Interviewer: What surface does the binder cover? The target is an FHA domain-containing protein from an uncultured Acetatifactor species, and the design is a 71-residue minibinder.

Target sequence: MIGRKSGQGIPIQIEVYAGRCRNKTASLELHDRLTIGSAADCDIIFDDSEVAPLHSCIRVDGDQVYIEDLGSPQGTALNGMRIQGQNRLRSGETISIGPVEFGLRYARPERGIV

Starting binder: MKIHIFPNENFQIMIAQDEEEKLLTVNITFFDGKDGEDAVPKGEYKFTLKYESEEDFRKKVEEIVKEAEEQ

Designer: It covers a strand edge and the patch beside it. The binder's first strand pairs with the backbone of target Asp43, Ile45 and Asp47, while its side chains cover the target's nonpolar Val16, Ala26, Leu28 and Phe46. All structures and outcomes here are computed predictions, with no assay behind them.

Interviewer: Could the first step, K2R+Q12R, boost binding?

Designer: Binder Lys2 hydrogen-bonds to the backbone of target Ala40 and lies against Ile45; binder Gln12 does likewise with target Tyr17 and Val16. Predicted binding drops sharply. No reliable pose emerges, so the contacts cannot say which arginine is responsible.

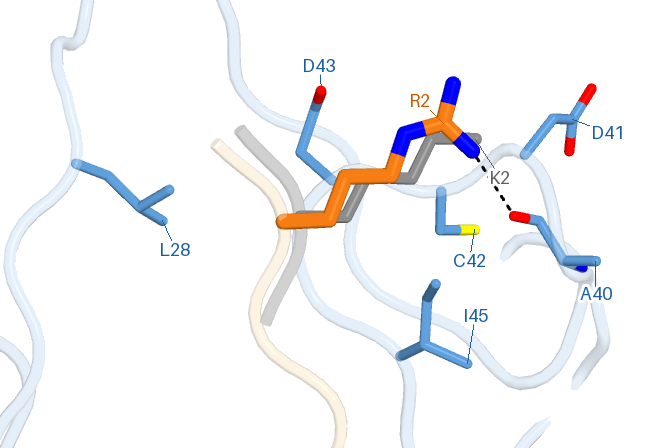
K2R near target Ala40 and Ile45, with the old side chain gray, the new one orange and target residues blue. Dashes in these pictures mark polar contacts in a single prediction; the description keeps to bonds found in a majority of the models.

Interviewer: Is the effect of F6K+N27Q on affinity positive, negative or null?

Designer: Binder Phe6 rests on target Asp47, and binder Asn27 on target Lys24. The predicted effect is strongly negative. The binder's placement becomes uncertain, perhaps because flexible lysine replaces a ring that supports the pairing strand.

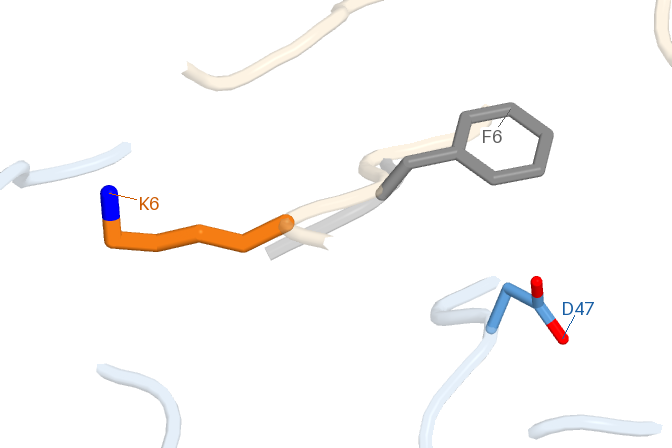
F6K overlaid on the earlier pose, beside target Asp47.

Interviewer: What happens to binding with Q12V+P41I?

Designer: Binder Gln12 meets target Val16 and Tyr17, and binder Pro41 meets target Cys21. Binding is expected to stay put, so the start remains the working design. The new side chains still touch Val16 and Cys21. The Tyr17 hydrogen bond goes, as does binder Ile3's contact with target Ile14, suggesting neither is essential.

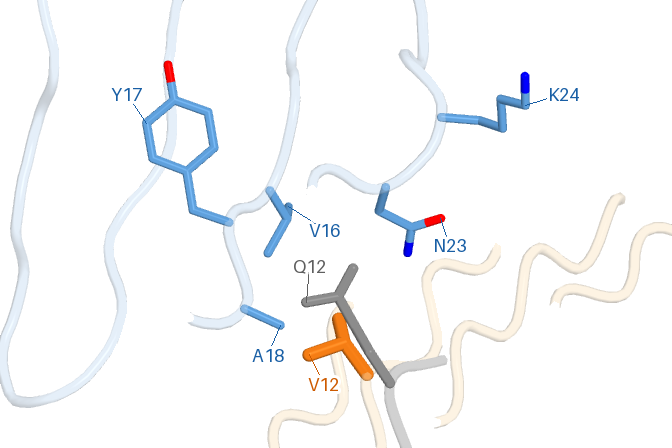
Q12V near target Val16 and Tyr17.

Interviewer: Does I5E+E44Q show enhanced affinity over the working design?

Designer: Binder Ile5 sits against target Val16 and Phe46 and pairs with the Ile45 and Asp47 backbone; binder Glu44 forms a salt bridge with target Lys24. Modelled affinity is greatly diminished, with no dependable pose. Burying a charge is probably costly, and neutralizing the salt bridge may add to that.

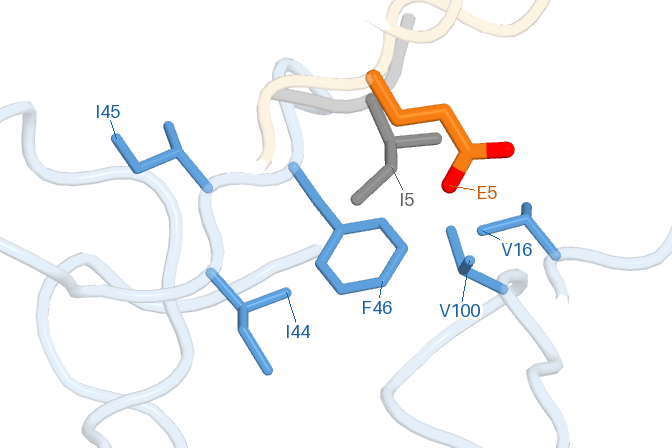
I5E overlaid on the earlier pose, near target Val16 and Phe46.

Interviewer: How would the binder fare with I5T+P7L?

Designer: Binder Ile5 covers that same nonpolar patch, while binder Pro7 only grazes target Asp47, Asp48 and Val100. It is predicted to fare far worse, with no settled placement. Threonine may be too small and polar for the patch, though the leucine could contribute.

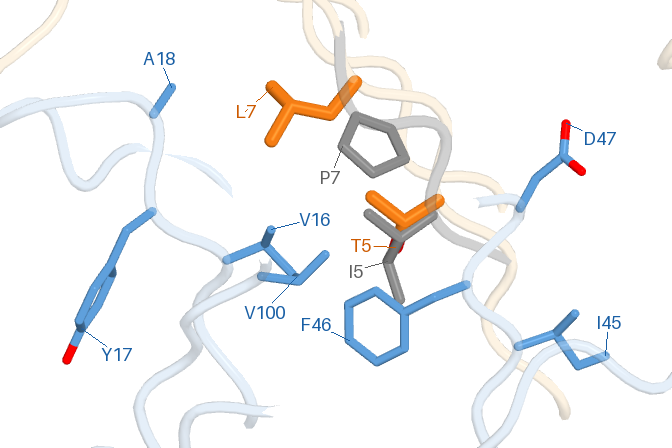
I5T+P7L overlaid on the earlier pose, near target Val16, Phe46 and Asp47.

Interviewer: Could K2N+M14L strengthen binding?

Designer: Binder Lys2 contacts target Ala40 and Ile45, and binder Met14 spreads over target Val16, Lys24, Thr25 and Ala26. No, computed binding is much weaker, and the pose is unresolved. Asparagine may lack lysine's reach, or branched leucine may fit less easily than methionine.

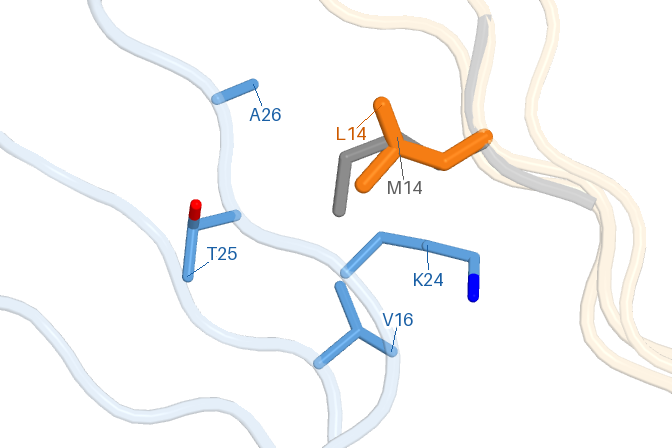
M14L near target Val16, Lys24, Thr25 and Ala26.

Interviewer: What effect does P7Q+K50E have on affinity?

Designer: Binder Pro7 skims the target around Asp47, and binder Lys50 has no lasting contact. The predicted effect is positive, and both mutations enter the working design. Binder Gln7 hydrogen-bonds to the backbone of target Tyr17, although binder Ile3 loses target Ile14. The new bond plausibly secures the end of the first strand; binder Glu50 stays off the interface.

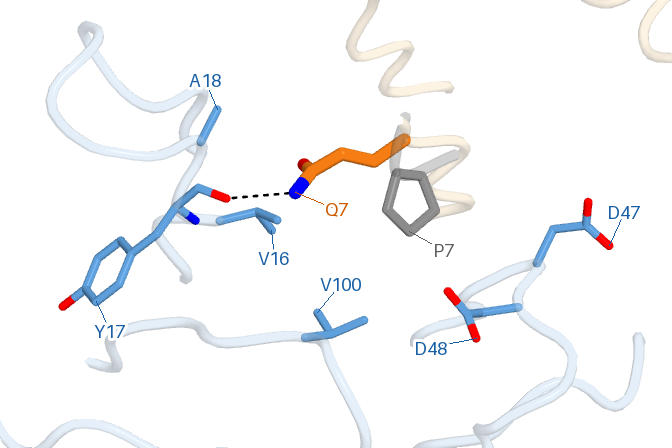
P7Q near target Tyr17 and Asp47.

Interviewer: Where does binding go with K2Y+Q7H?

Designer: Binder Lys2 here touches target Ala40, Asp41, Asp43 and Ile45, and binder Gln7 holds target Tyr17. Predicted binding goes far down, leaving no trustworthy pose. Tyrosine removes a positive charge beside acidic residues, and histidine may not reproduce glutamine's bond.

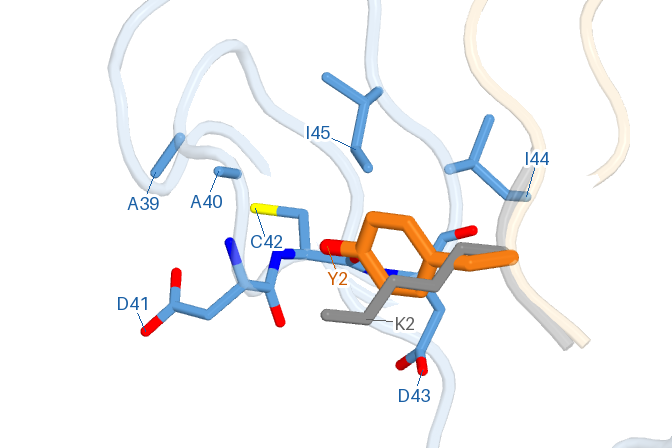
K2Y overlaid on the earlier pose, near target Ala40, Asp41 and Asp43.

Interviewer: Does A39P+P41V enhance affinity?

Designer: Binder Ala39 brushes target Cys21, while binder Pro41 rests against it. Yes, modelled affinity is enhanced, and both mutations carry forward. Binder Pro39 now sits on target Ala18 and Cys21, while Val41 makes no steady contact. The relocated proline may present a rigid, nonpolar surface where this target loop can better use it.

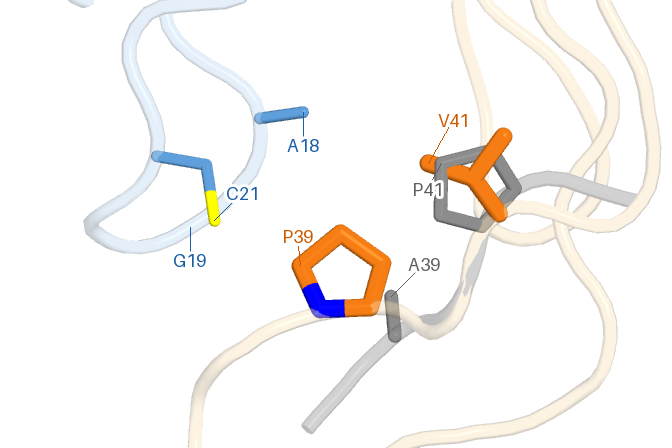
A39P+P41V near target Ala18, Gly19 and Cys21.

Interviewer: Were the binder to carry Q12L+D35E, how would it compare?

Designer: Binder Gln12 now bonds to the backbone of target Val16 and leans on Lys24; binder Asp35 has no regular partner. It is predicted to be on par, so neither mutation is kept. Binder Leu12 touches both target residues, while binder Asn27 loses Lys24. Nonpolar contact may roughly offset the losses.

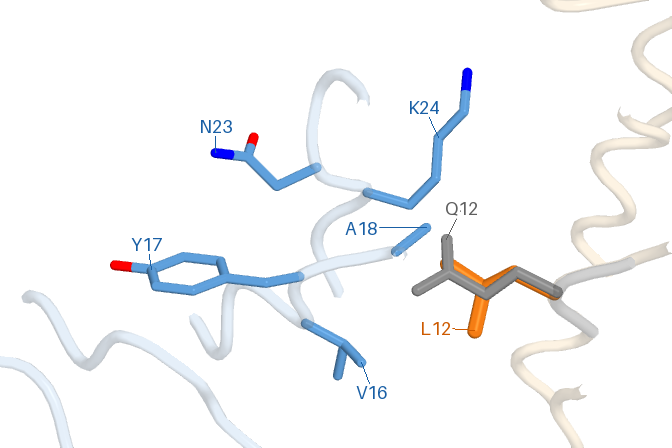
Q12L near target Val16 and Lys24.

Interviewer: Could Q12V+E21K boost binding?

Designer: Binder Gln12 again starts on target Val16 and Lys24, and binder Glu21 lies in a loop off the interface. No, computed binding stays level, and the working design stands. Binder Val12 meets target Val16 and Asn23, while binder Met14 trades target Lys24 for Ile14. The patch seems able to rearrange without net gain.

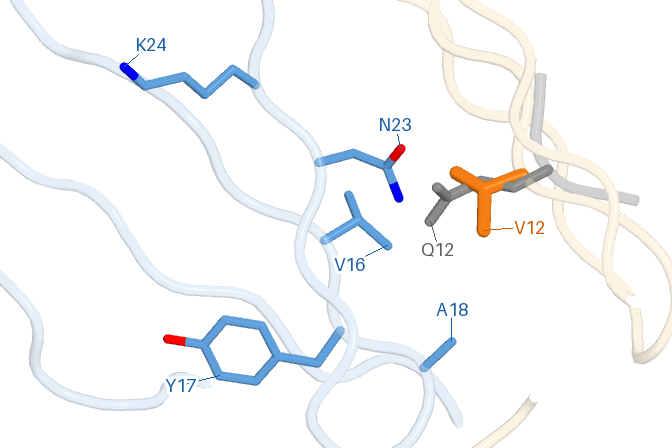
Q12V near target Val16 and Asn23.

Interviewer: Is K2Y+E37K positive, negative or null for affinity?

Designer: Binder Lys2 holds target Ala40 and Ile45, and binder Glu37, in a loop, forms a salt bridge with target Arg20. The prediction is strongly negative, without a credible pose. Lysine could repel Arg20, but K2Y also appears in an earlier large loss, so the charge reversal need not be the cause.

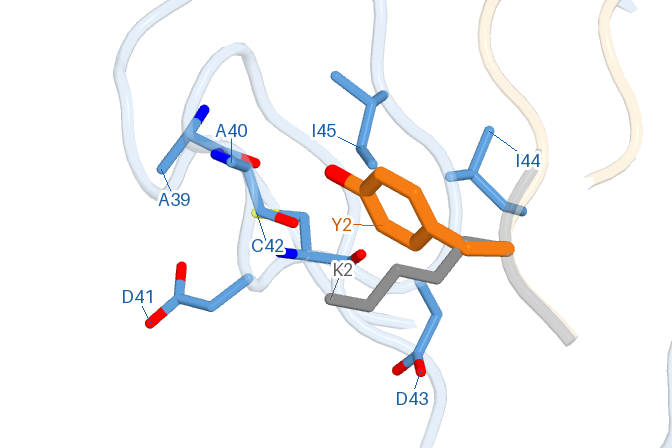
K2Y overlaid on the earlier pose, near target Ala40 and Ile45.

Interviewer: What happens with I3M+Q12P?

Designer: Binder Ile3 covers target Ala26 and Leu28 and pairs with the Asp43 and Ile45 backbone; binder Gln12 contacts target Val16 and Lys24. Expected binding falls steeply. Binder Met3 keeps the pairing but lies against target Thr25, Leu28 and Ile44. Binder Pro12 touches target Val16 and Asn23, with a backbone hydrogen bond to the latter. Binder Gln7 loses target Tyr17, hinting that either mutation disturbs the sheet's seating.

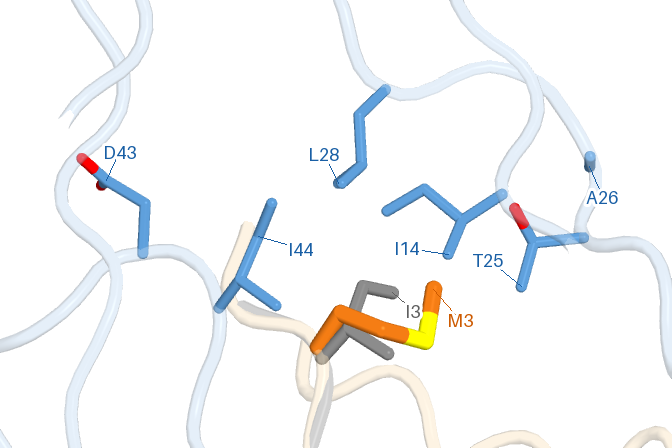
I3M near target Thr25, Ala26, Leu28 and Ile44.

Interviewer: Does H4W+I5Y+T29H+E37W improve on the working design's affinity?

Designer: Binder His4 and Ile5 cover target Ile45, Val16 and Phe46, while binder Thr29 and Glu37 bond to target Lys24 and Arg20, respectively. No, predicted affinity is much diminished, and no clear complex forms. The bulkier rings may crowd the strands apart, though no single mutation can be blamed.

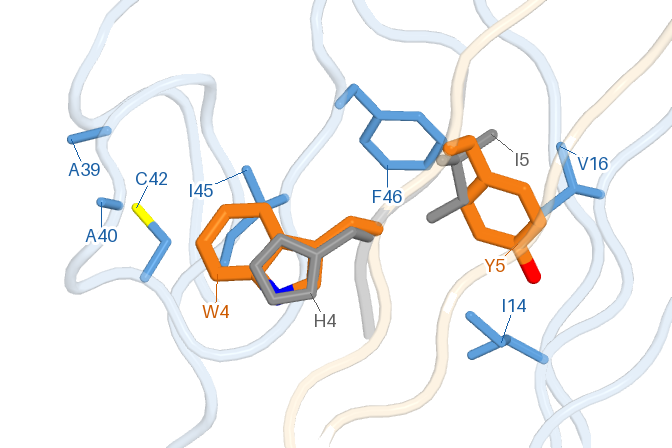
H4W+I5Y overlaid on the earlier pose, near target Val16, Ile45 and Phe46.

Interviewer: How would K2L+M14W+I28Q+P39V fare?

Designer: Binder Lys2 meets target Ala40 and Ile45, and binder Met14 spans target Val16 and Lys24 through Ala26. Binder Ile28 hardly reaches target Lys24, and binder Pro39 covers target Ala18 and Cys21. The variant is modelled as far worse, with no convincing placement. Several contact residues change at once, and glutamine might also weaken the binder's own fold.

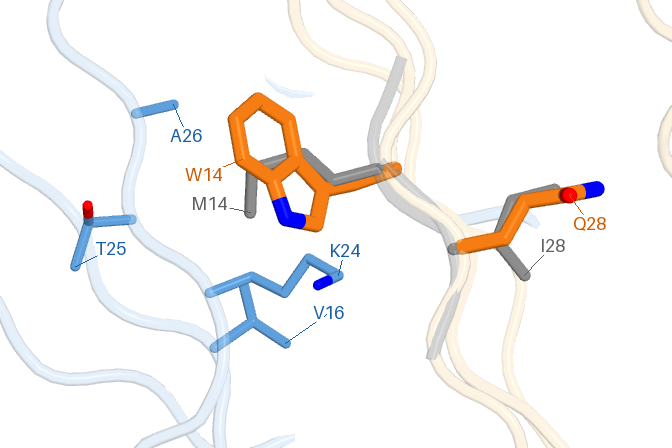
M14W+I28Q overlaid on the earlier pose, near target Val16, Lys24 and Ala26.

Interviewer: Could Q12L+A16P+Y45E+K46S tighten binding?

Designer: Binder Gln12 contacts target Val16 and Lys24; binder Ala16, Tyr45 and Lys46 have no steady partners. Yes, predicted binding improves, and all four join the working design. Binder Leu12 lies on target Val16 and Asn23, binder Pro16 just reaches target Ala26, and the other two remain off the interface. Q12L with D35E gives no gain, so the other mutations probably matter, but the contacts do not explain how.

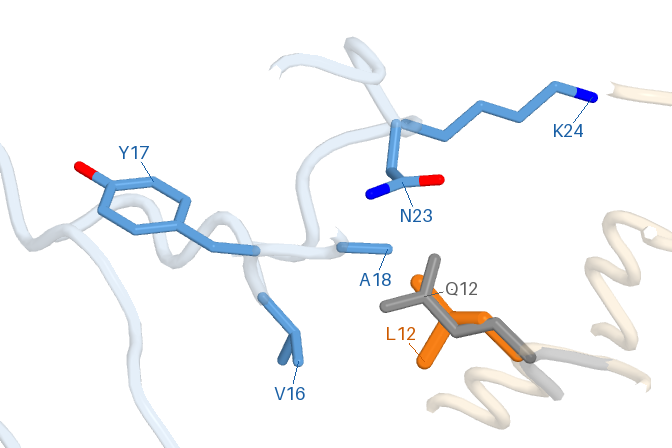
Q12L near target Val16, Asn23 and Lys24.

Interviewer: Which way does K2L+I5M+F6K+N27F move affinity?

Designer: Binder Lys2 contacts target Ala40 and Ile45, binder Ile5 covers target Val16 and Phe46, and binder Phe6 and Asn27 touch target Asp47 and Lys24. The computed effect is strongly negative. Binder Met5, Lys6 and Phe27 keep their positions' contacts, and Lys6 even adds a salt bridge to Asp47. However, binder Leu2 touches only target Asp43, and binder Gln7 releases target Tyr17. Losing the Ala40 and Tyr17 bonds may outweigh the new charge pair.

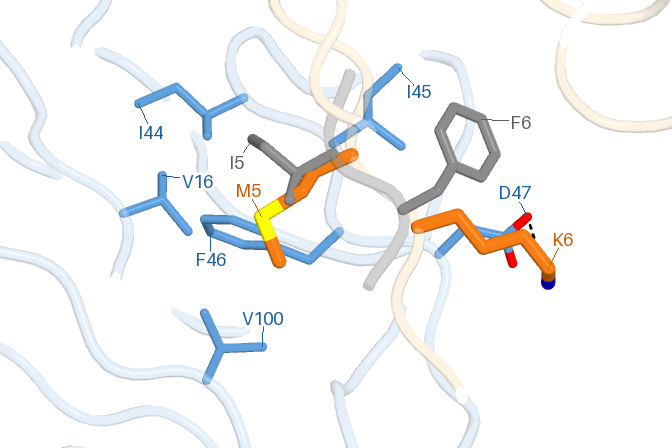
I5M+F6K near target Val16, Phe46 and Asp47.

Interviewer: Does I3R+D38E show enhanced affinity?

Designer: Binder Ile3 sits in the paired strand against target Ala26 and Leu28; binder Asp38 touches target Arg20 and bonds to its backbone. No, expected affinity is greatly diminished, and the pose is uncertain. Arginine probably suits that nonpolar site poorly, and the longer glutamate may misplace the hydrogen bond.

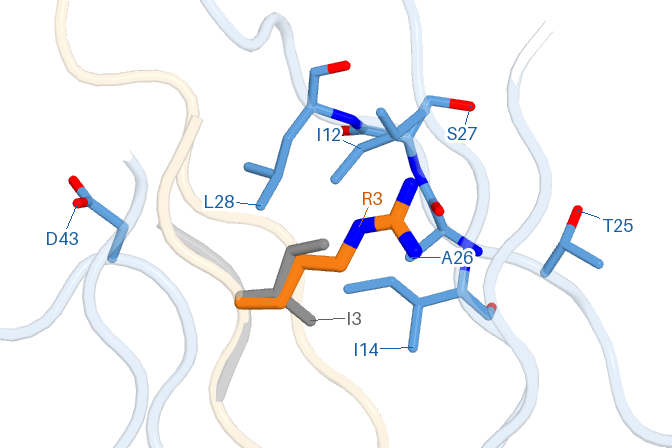
I3R overlaid on the earlier pose, near target Ala26 and Leu28.

Interviewer: Which design comes out best overall?

Designer: The one carrying P7Q+Q12L+A16P+A39P+P41V+Y45E+K46S+K50E. It is predicted to bind far better than the start, with a confidently modelled interface.

Final binder: MKIHIFQNENFLIMIPQDEEEKLLTVNITFFDGKDGEDPVVKGEESFTLEYESEEDFRKKVEEIVKEAEEQ

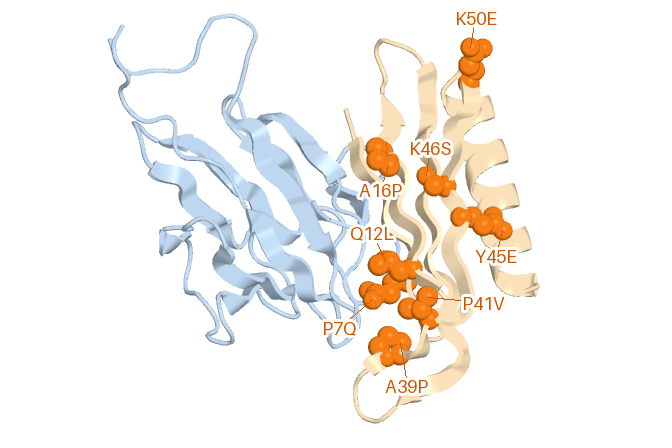
The whole final complex, target pale blue and binder pale orange, with side chains that differ from the start as orange spheres.

Interviewer: What does this target want from a binder?

Designer: The predictions favor a first strand paired with target Asp43, Ile45 and Asp47, with branched, nonpolar binder Ile3 on target Ala26 and Leu28, and binder Ile5 on target Val16 and Phe46. Long polar side chains flank them: binder Lys2 and Gln7 reach the backbone of target Ala40 and Tyr17. The predictions also favor keeping the binder's aromatic Phe6 and flexible Met14, with Asp38 and Pro39 against the target loop from Ala18 to Cys21. Binder position 12 accepts glutamine, valine or leucine.

They disfavor charged, polar or bulkier replacements for those two isoleucines, and even methionine there. Every variant replacing binder Lys2 is also predicted to bind far worse. Because mutations always come in groups, these preferences are inferences, but they point toward preserving the paired strand and adding contacts around its edges.